Client: My target is MsrA, the peptide methionine sulfoxide reductase of Methanococcus maripaludis: MTNTETAVFGMGCFWSAEELFRKINGVISTEVGFMGGNIKNPTYGQVCRGRSGHIEVVNIIYNPKILKYDDLLELFWNNHDPTTPNRQGWDVGEQYSSHIFYFTEEQKLLAEKSFEKIQKNSELKIVTAIRKASDFFPAEEYHQKYFMKKNNCILNF

The starting nanobody is: QVQLVESGGGLVQAGGSLRLSCTASGRTSGILKMAWFRQAPGKEREFLATVNRVLGTTYYMDSVKGRFTISRDKGKNTVYLQMDSLKPEDTAVYYCTAKEAGSIEWGYWGQGTQVTVSS

Here is the predicted structure of the unmutated complex.
Amino acid sequence: MTNTETAVFGMGCFWSAEELFRKINGVISTEVGFMGGNIKNPTYGQVCRGRSGHIEVVNIIYNPKILKYDDLLELFWNNHDPTTPNRQGWDVGEQYSSHIFYFTEEQKLLAEKSFEKIQKNSELKIVTAIRKASDFFPAEEYHQKYFMKKNNCILNF
Amino acid sequence: QVQLVESGGGLVQAGGSLRLSCTASGRTSGILKMAWFRQAPGKEREFLATVNRVLGTTYYMDSVKGRFTISRDKGKNTVYLQMDSLKPEDTAVYYCTAKEAGSIEWGYWGQGTQVTVSS
């Protein structure tokens, strides 16, 4: 195994985000958890009570020879609503807000370029936060690959 | 909670054109994407095209790219599929579907509209 890279996105409920990315060619592994807050090793309950500052995220390890960060950004933008502050669909709370957590200056520049492109073509304000990645805290095993374990991810194509 | 109704199907000659419509009603504010699928006799249902209701971005399968155009009526819950240069192999039941923000599945489906392309 040679080169790998990491991408982290907040785009609502992390169960749904993981299911989206884990099936993509070039994604090596996914893990769901929390980032951006000040509580170390937070439990799901601590984050849900709302004062943790943590965002539900999917942590994606990928092969950059197969899959580029721009491809992941395209999936990110097109698979959630980036115009709703502190929510995603029916999930209300800061933990569900739209986030890109970058690790490198290249990721920052690519994320910012993609944001400008999306905003230029959107009548609504894009509210996604672009922030430097911080410590990733994995969620409990129950939350990992939730939809894969339920065998209820049905796409009728 | 969301109902989808397709219209515009029918019989058309090869090389001709047809426009399908799909109107969503009910609790539509949470819809992120709408899409068109089709199912030809003896084949599995196939994805054709999608439009993101929030961002307006579109995506097409290669088999229809350049011939089919998905669009939406801004401010309304109606999407269209403009089908040009129709071929007999485009004969199928065409389905409209919608996916909510935060969902992993196409949760709402119309009843379908028949498109028949004759030589």
């Amino acid at each position: 195994m040679t080169n790998t890279e990491t991408a982290v996105f907040g785009m609502g409920c992390f169960w749904s985000a993981e299911e989206l990315f884990r099936k993509i060619n070039g994604v090596i592994s996914t893990e769901v958890g929390f980032m951006g807050g000040n509580i170390k090793n937070p439990t799901y309950g601590q984050v849900c009570r709302g004062r943790s500052g943590h965002i539900e995220v999917v942590n994606i390890i990928y092969n950059p020879k197969i899959l580029k960060y721009d491809d992941l950004l395209e999936l990110f933008w097109n698979n959630h609503d980036p115009t709703t502050p502190n929510r995603q669909g029916w999930d209300v709370g800061e933990q569900y807000s739209s986030h890109i957590f970058y690790f490198t200056e290249e990721q920052k520049l690519l994320a910012e370029k993609s944001f400008e492109k999306i905003q230029k073509n959107s009548e609504l304000k894009i509210v996604t936060a672009i922030r430097k990645a911080s410590d990733f805290f994995p969620a409990e095993e129950y939350h990992q690959k939730y939809f894969m374990k339920k065998n209820n991810c049905i796409l009728n194509f | 909670q969301v109902q989808l109704v397709e219209s515009g199907g029918g019989l058309v000659q090869a090389g001709g054109s047809l426009r399908l419509s799909c109107t969503a009603s009910g609790r539509t504010s949470g819809i992120l994407k709408m899409a068109w699928f089709r199912q030809a006799p003896g084949k599995e249902r196939e994805f054709l095209a999608t439009v993101n209701r929030v961002l307006g971005t579109t995506y097409y399968m290669d088999s229809v790219k350049g011939r089919f155009t998905i669009s939406r009526d801004k401010g309304k819950n109606t999407v269209y599929l403009q089908m040009d240069s129709l071929k007999p192999e485009d004969t199928a039941v065409y389905y409209c579907t919608a996916k909510e923000a935060g969902s992993i599945e196409w949760g709402y489906w119309g009843q379908g509209t028949q498109v028949t392309v004759s030589s």

Where does it sit?

Consultant: On the target's W77 to P82 stretch, where a helix runs into a loop, with further contacts at S16, W90, I118, E123 and F147. Structures and binding changes here are computed, not measured, and reflect how a prediction model rates each mutant's interface. Each is compared with the working design, the best so far.

Client: What about L55R, G102L and I104L?

Consultant: In CDR2, L55 lies against target W77, P82 and I118. In CDR3, the G102 backbone hydrogen-bonds to target S16, and I104 touches target S16 and F147. The mutant is predicted to destabilize the complex. R55 gains a salt bridge to target E74, L102 a backbone bond to target N79, and L104 a contact with target E19. However, the pose shifts and binder K33 and T57 lose their bonds to target N78, which may outweigh those gains.

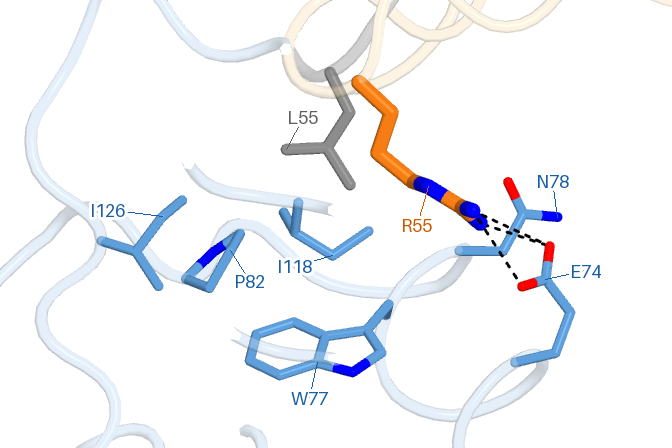
L55R (old side chain gray, new orange) beside target E74, W77, P82 and I118 (blue). Each close-up shows one of several predicted models, with close polar atoms joined by dashes; a bond that most other predictions lack is treated as absent in the text.

Client: And N52Y with L55I?

Consultant: N52, in CDR2, hydrogen-bonds to the backbone of target N78, while L55 covers the target's W77 patch. Strong destabilization is predicted, with no reliable pose. Tyrosine may be too bulky to replace that bond, though its effect isn't isolated.

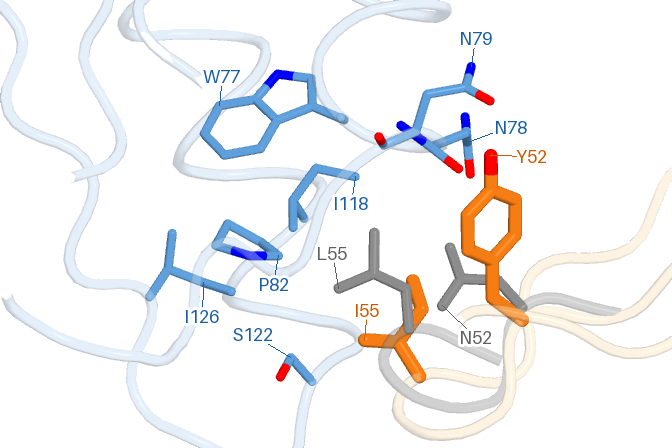
N52Y and L55I laid onto the working design's pose, near target W77, N78 and I118.

Client: How do L32P, E100K and I104V fare?

Consultant: L32, in CDR1, rests on target N79, H80 and D81. E100, in CDR3, grazes target W90, and I104 meets target S16 and F147. These swaps are predicted to destabilize the complex greatly, leaving its arrangement uncertain. Proline could distort CDR1, but the charge reversal or smaller valine may contribute.

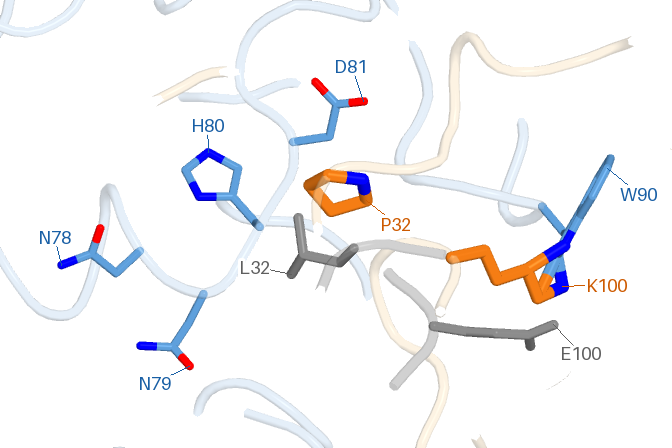
L32P and E100K with target N79, H80, D81 and W90.

Client: Suppose we combine L32R, N52Y and L55M.

Consultant: The original residues contact the target's N79 to D81 loop, N78 backbone and W77 patch, respectively. The prediction is a far less stable complex, with no dependable placement. Disturbing neighboring contacts together may be too much.

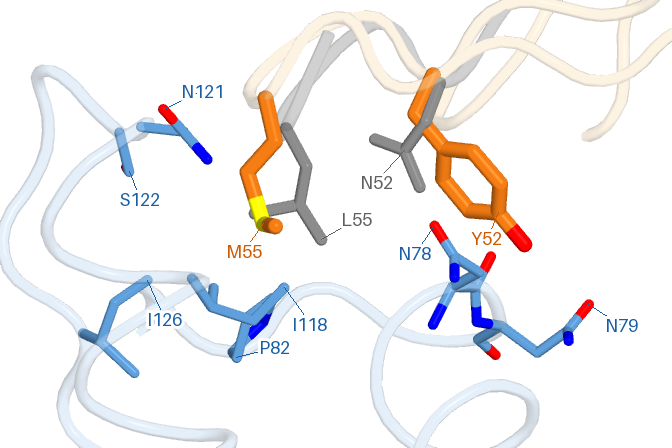
N52Y and L55M superimposed on the working design's pose, near target N78, P82 and I118.

Client: What of L32N and A101Q?

Consultant: L32 lies along target N79 to D81, and A101, in CDR3, brushes target Q88 and G89. This pair is predicted to destabilize the complex severely, and its contacts can't be trusted. Polar asparagine may sacrifice leucine's packing, or glutamine may crowd the loop.

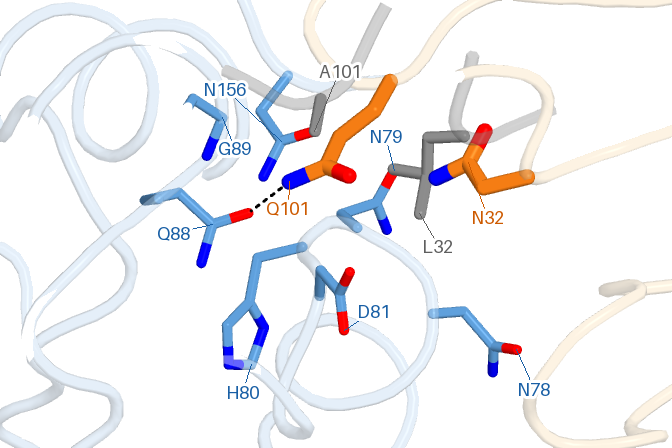
L32N and A101Q with target N79, H80, D81, Q88 and G89.

Client: V54L and T57A, both in CDR2?

Consultant: V54 touches target D81, and T57 hydrogen-bonds to target N78. Predicted stability is essentially unchanged, so neither swap is kept. Leucine still reaches D81, while alanine hardly meets N78 and binder K33 loses its bond to that residue's backbone. Those bonds seem dispensable here, so their loss alone probably doesn't explain the first mutant.

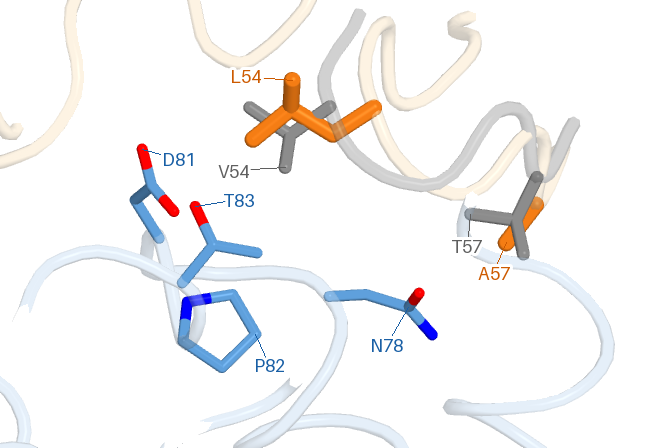
V54L and T57A beside target N78 and D81.

Client: What happens with L32T and N52D?

Consultant: L32 covers target N79 to D81, and N52 bonds to the target's N78 backbone. A large loss of stability is predicted, without a credible pose. Threonine offers less nonpolar surface and aspartate lacks asparagine's hydrogen-bond donor; either could matter.

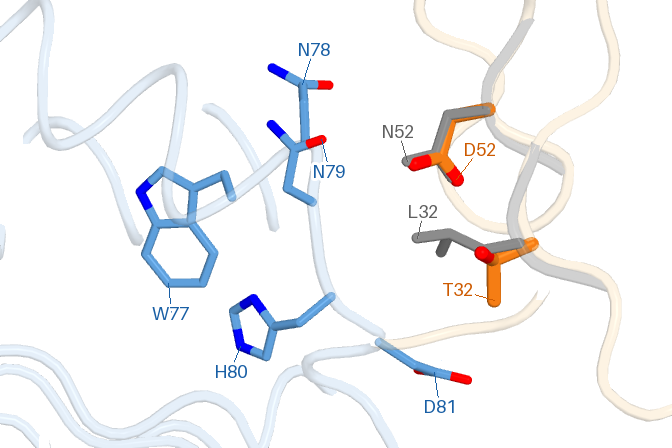
L32T and N52D laid onto the working design's pose, near target N78, N79 and D81.

Client: And L32I with E105G?

Consultant: L32 sits on that same target loop, whereas E105, in CDR3, has no lasting contact. The mutant is predicted to destabilize the complex sharply, and no clear pose emerges. Isoleucine branches closer to the backbone and may fit poorly, or glycine may loosen CDR3.

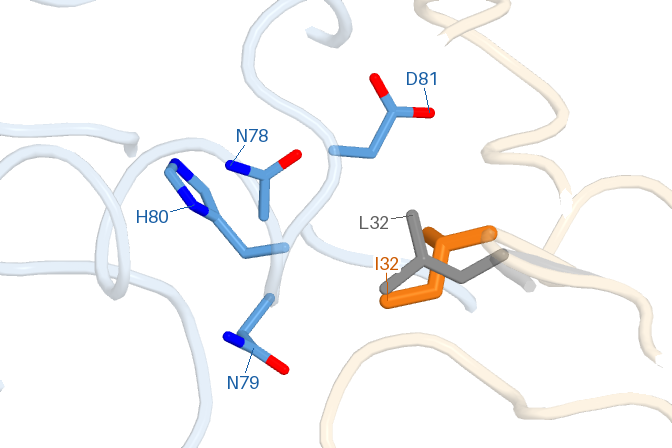
L32I beside target N78, N79, H80 and D81.

Client: What if L32I comes with L55D?

Consultant: These leucines contact the target's N79 to D81 loop and its W77, P82 and I118 patch. Heavy destabilization is again predicted, with the placement unresolved. Burying aspartate against nonpolar residues would be costly, though L32I may share the blame.

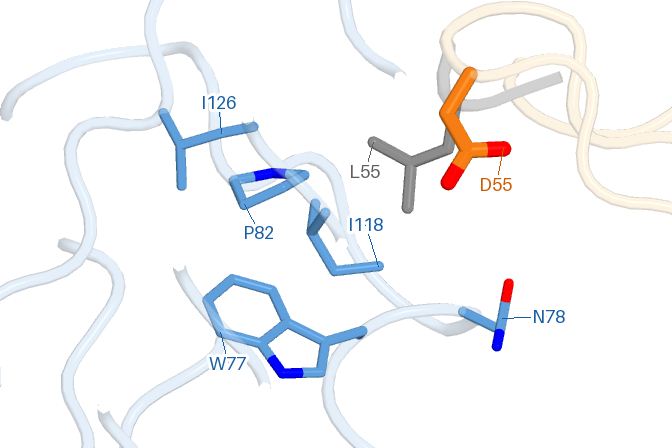
L55D superimposed on the working design's pose, near target W77, P82 and I118.

Client: How about L55I and E100V?

Consultant: L55 occupies that patch, and E100 only skims target W90. Together the swaps are predicted to stabilize the complex, and both enter the working design. I55 contacts target W77, N78 and I118, while V100 and binder Y108 settle against W90. A nonpolar neighbor plausibly suits the indole ring better than glutamate does. This also points toward N52Y as the trouble in the earlier pairing with L55I.

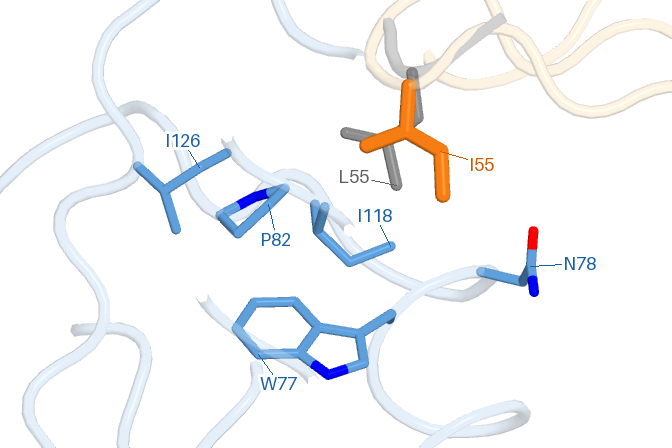
L55I among target W77, N78, P82 and I118.

Client: Then G30T and I31L, in CDR1?

Consultant: G30 scarcely reaches target G89 and W90, and I31 has no consistent partner. The complex is predicted to become more stable, so both swaps carry forward. T30 now leans on W90, although binder Y108 leaves it, and L31 still makes no steady contact. Giving position 30 a side chain is the likelier cause, but L31 could help indirectly.

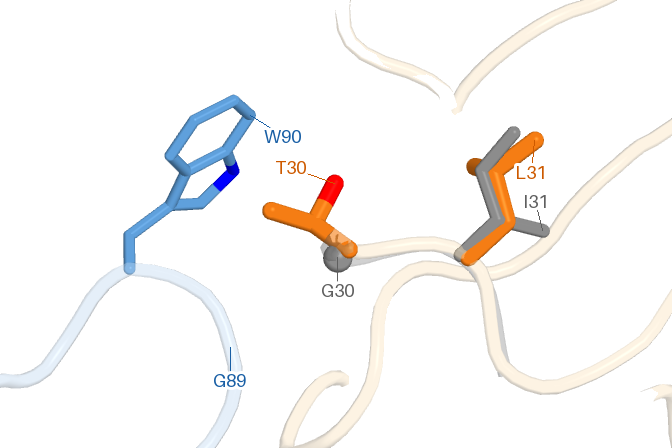
G30T and I31L with target G89 and W90.

Client: What do K33I, I55L and G102K do?

Consultant: K33, in CDR1, hydrogen-bonds to target N79 and the N78 backbone. I55 touches target W77, N78 and I118, and G102 bonds to target S16. The swaps are predicted to destabilize the complex greatly, with no trustworthy pose. Isoleucine cannot make lysine's side-chain bonds, and lysine may not fit where glycine sits.

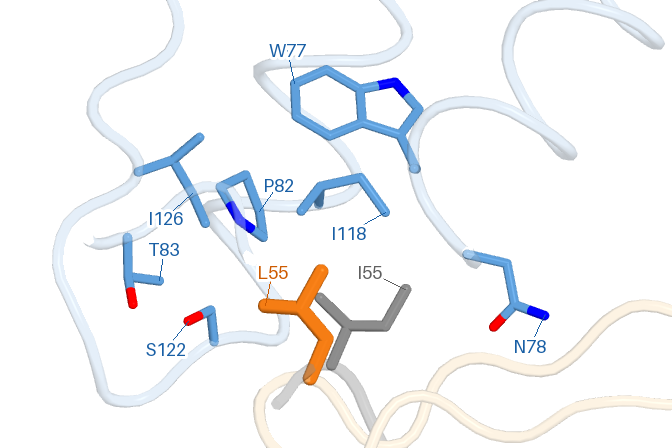
I55L near target W77, N78, P82 and I118.

Client: And R27Y, T30I and T57S?

Consultant: R27 and T30, in CDR1, both touch target W90, while T57 bonds to target N78. This mutant is predicted to stabilize the complex and becomes the working design. Y27 stays on W90, I30 spans target G89 and W90, and S57 keeps the hydrogen bond, though binder V100 loses its W90 contact. Aromatic and aliphatic packing around the tryptophan may explain the gain, but no swap is isolated.

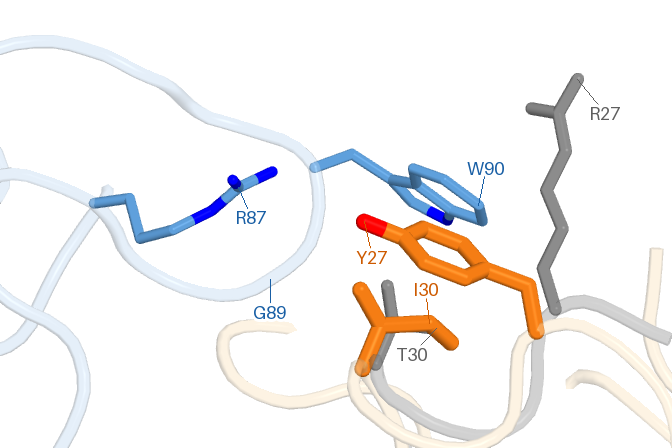
R27Y and T30I beside target R87, G89 and W90.

Client: What about Y27R with I104T?

Consultant: Y27 rests on target W90, and I104 now lies against target S16, E19 and F147. Destabilization is predicted, so the working design stands. R27 still touches W90, while T104 keeps S16 and F147 but loses E19. Giving up an aromatic partner, nonpolar bulk or both could account for it.

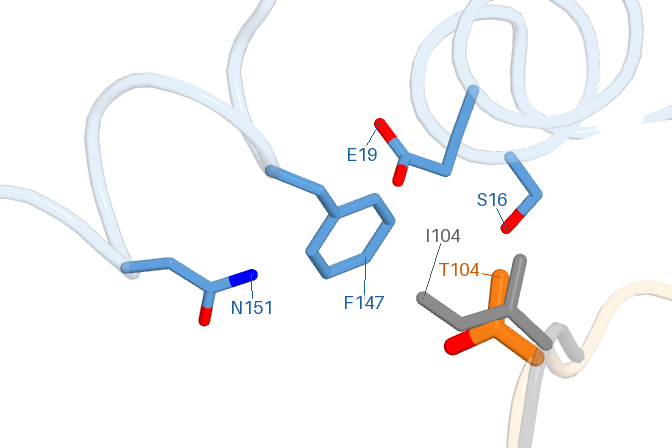
I104T with target S16, E19, F147 and N151.

Client: And I30G with I55L?

Consultant: I30 covers target G89 and W90, and I55 meets target W77, N78 and I118. Reverting them is predicted to destabilize the complex. G30 hardly reaches its partners and L55 retains only I118. Binder V100 returns to W90, apparently without making up for the lost packing.

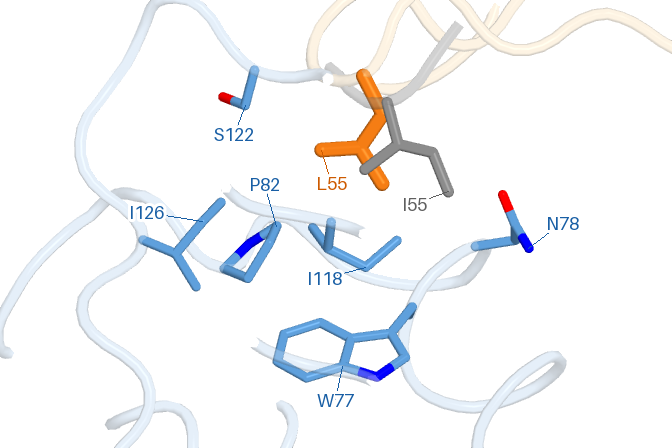
I55L beside target W77, N78, I118 and S122.

Client: Which design comes out best?

Consultant: The one carrying R27Y, G30I, I31L, L55I, T57S and E100V. Its interface is confidently modelled, and its complex is predicted to be far more stable than the starting one: QVQLVESGGGLVQAGGSLRLSCTASGYTSILLKMAWFRQAPGKEREFLATVNRVIGSTYYMDSVKGRFTISRDKGKNTVYLQMDSLKPEDTAVYYCTAKVAGSIEWGYWGQGTQVTVSS

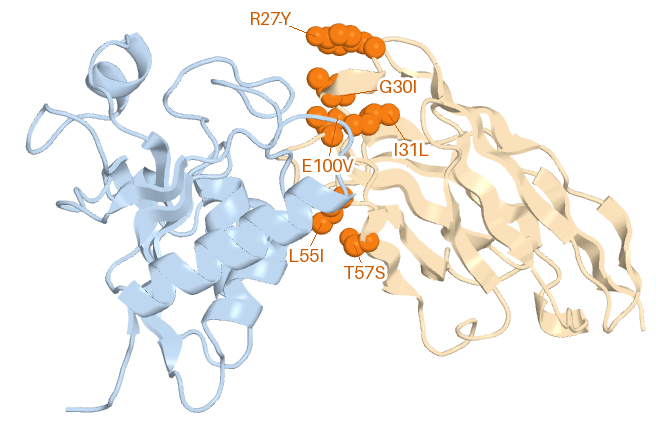
The final complex, with the target pale blue, the binder pale orange and side chains that differ from the start as orange spheres.

Client: So what does this target want from a binder?

Consultant: The predictions favor nonpolar packing around a polar center. Aromatic Y27 and aliphatic I30 cover target W90, branched I55 meets target W77 and I118, and I104 lies against target S16, E19 and F147. In the center, L32 rests on target N79 to D81, while N52 and K33 hydrogen-bond to target N78 and N79, respectively. Binder positions 54 and 57 appear more tolerant.

They disfavor mutants with a charge at binder position 55 or a large residue in place of G102. Every mutant replacing binder L32, K33 or N52 is predicted to bind much more weakly. Those swaps always come with others, so individual blame is uncertain, but keeping all three residues is the cautious choice.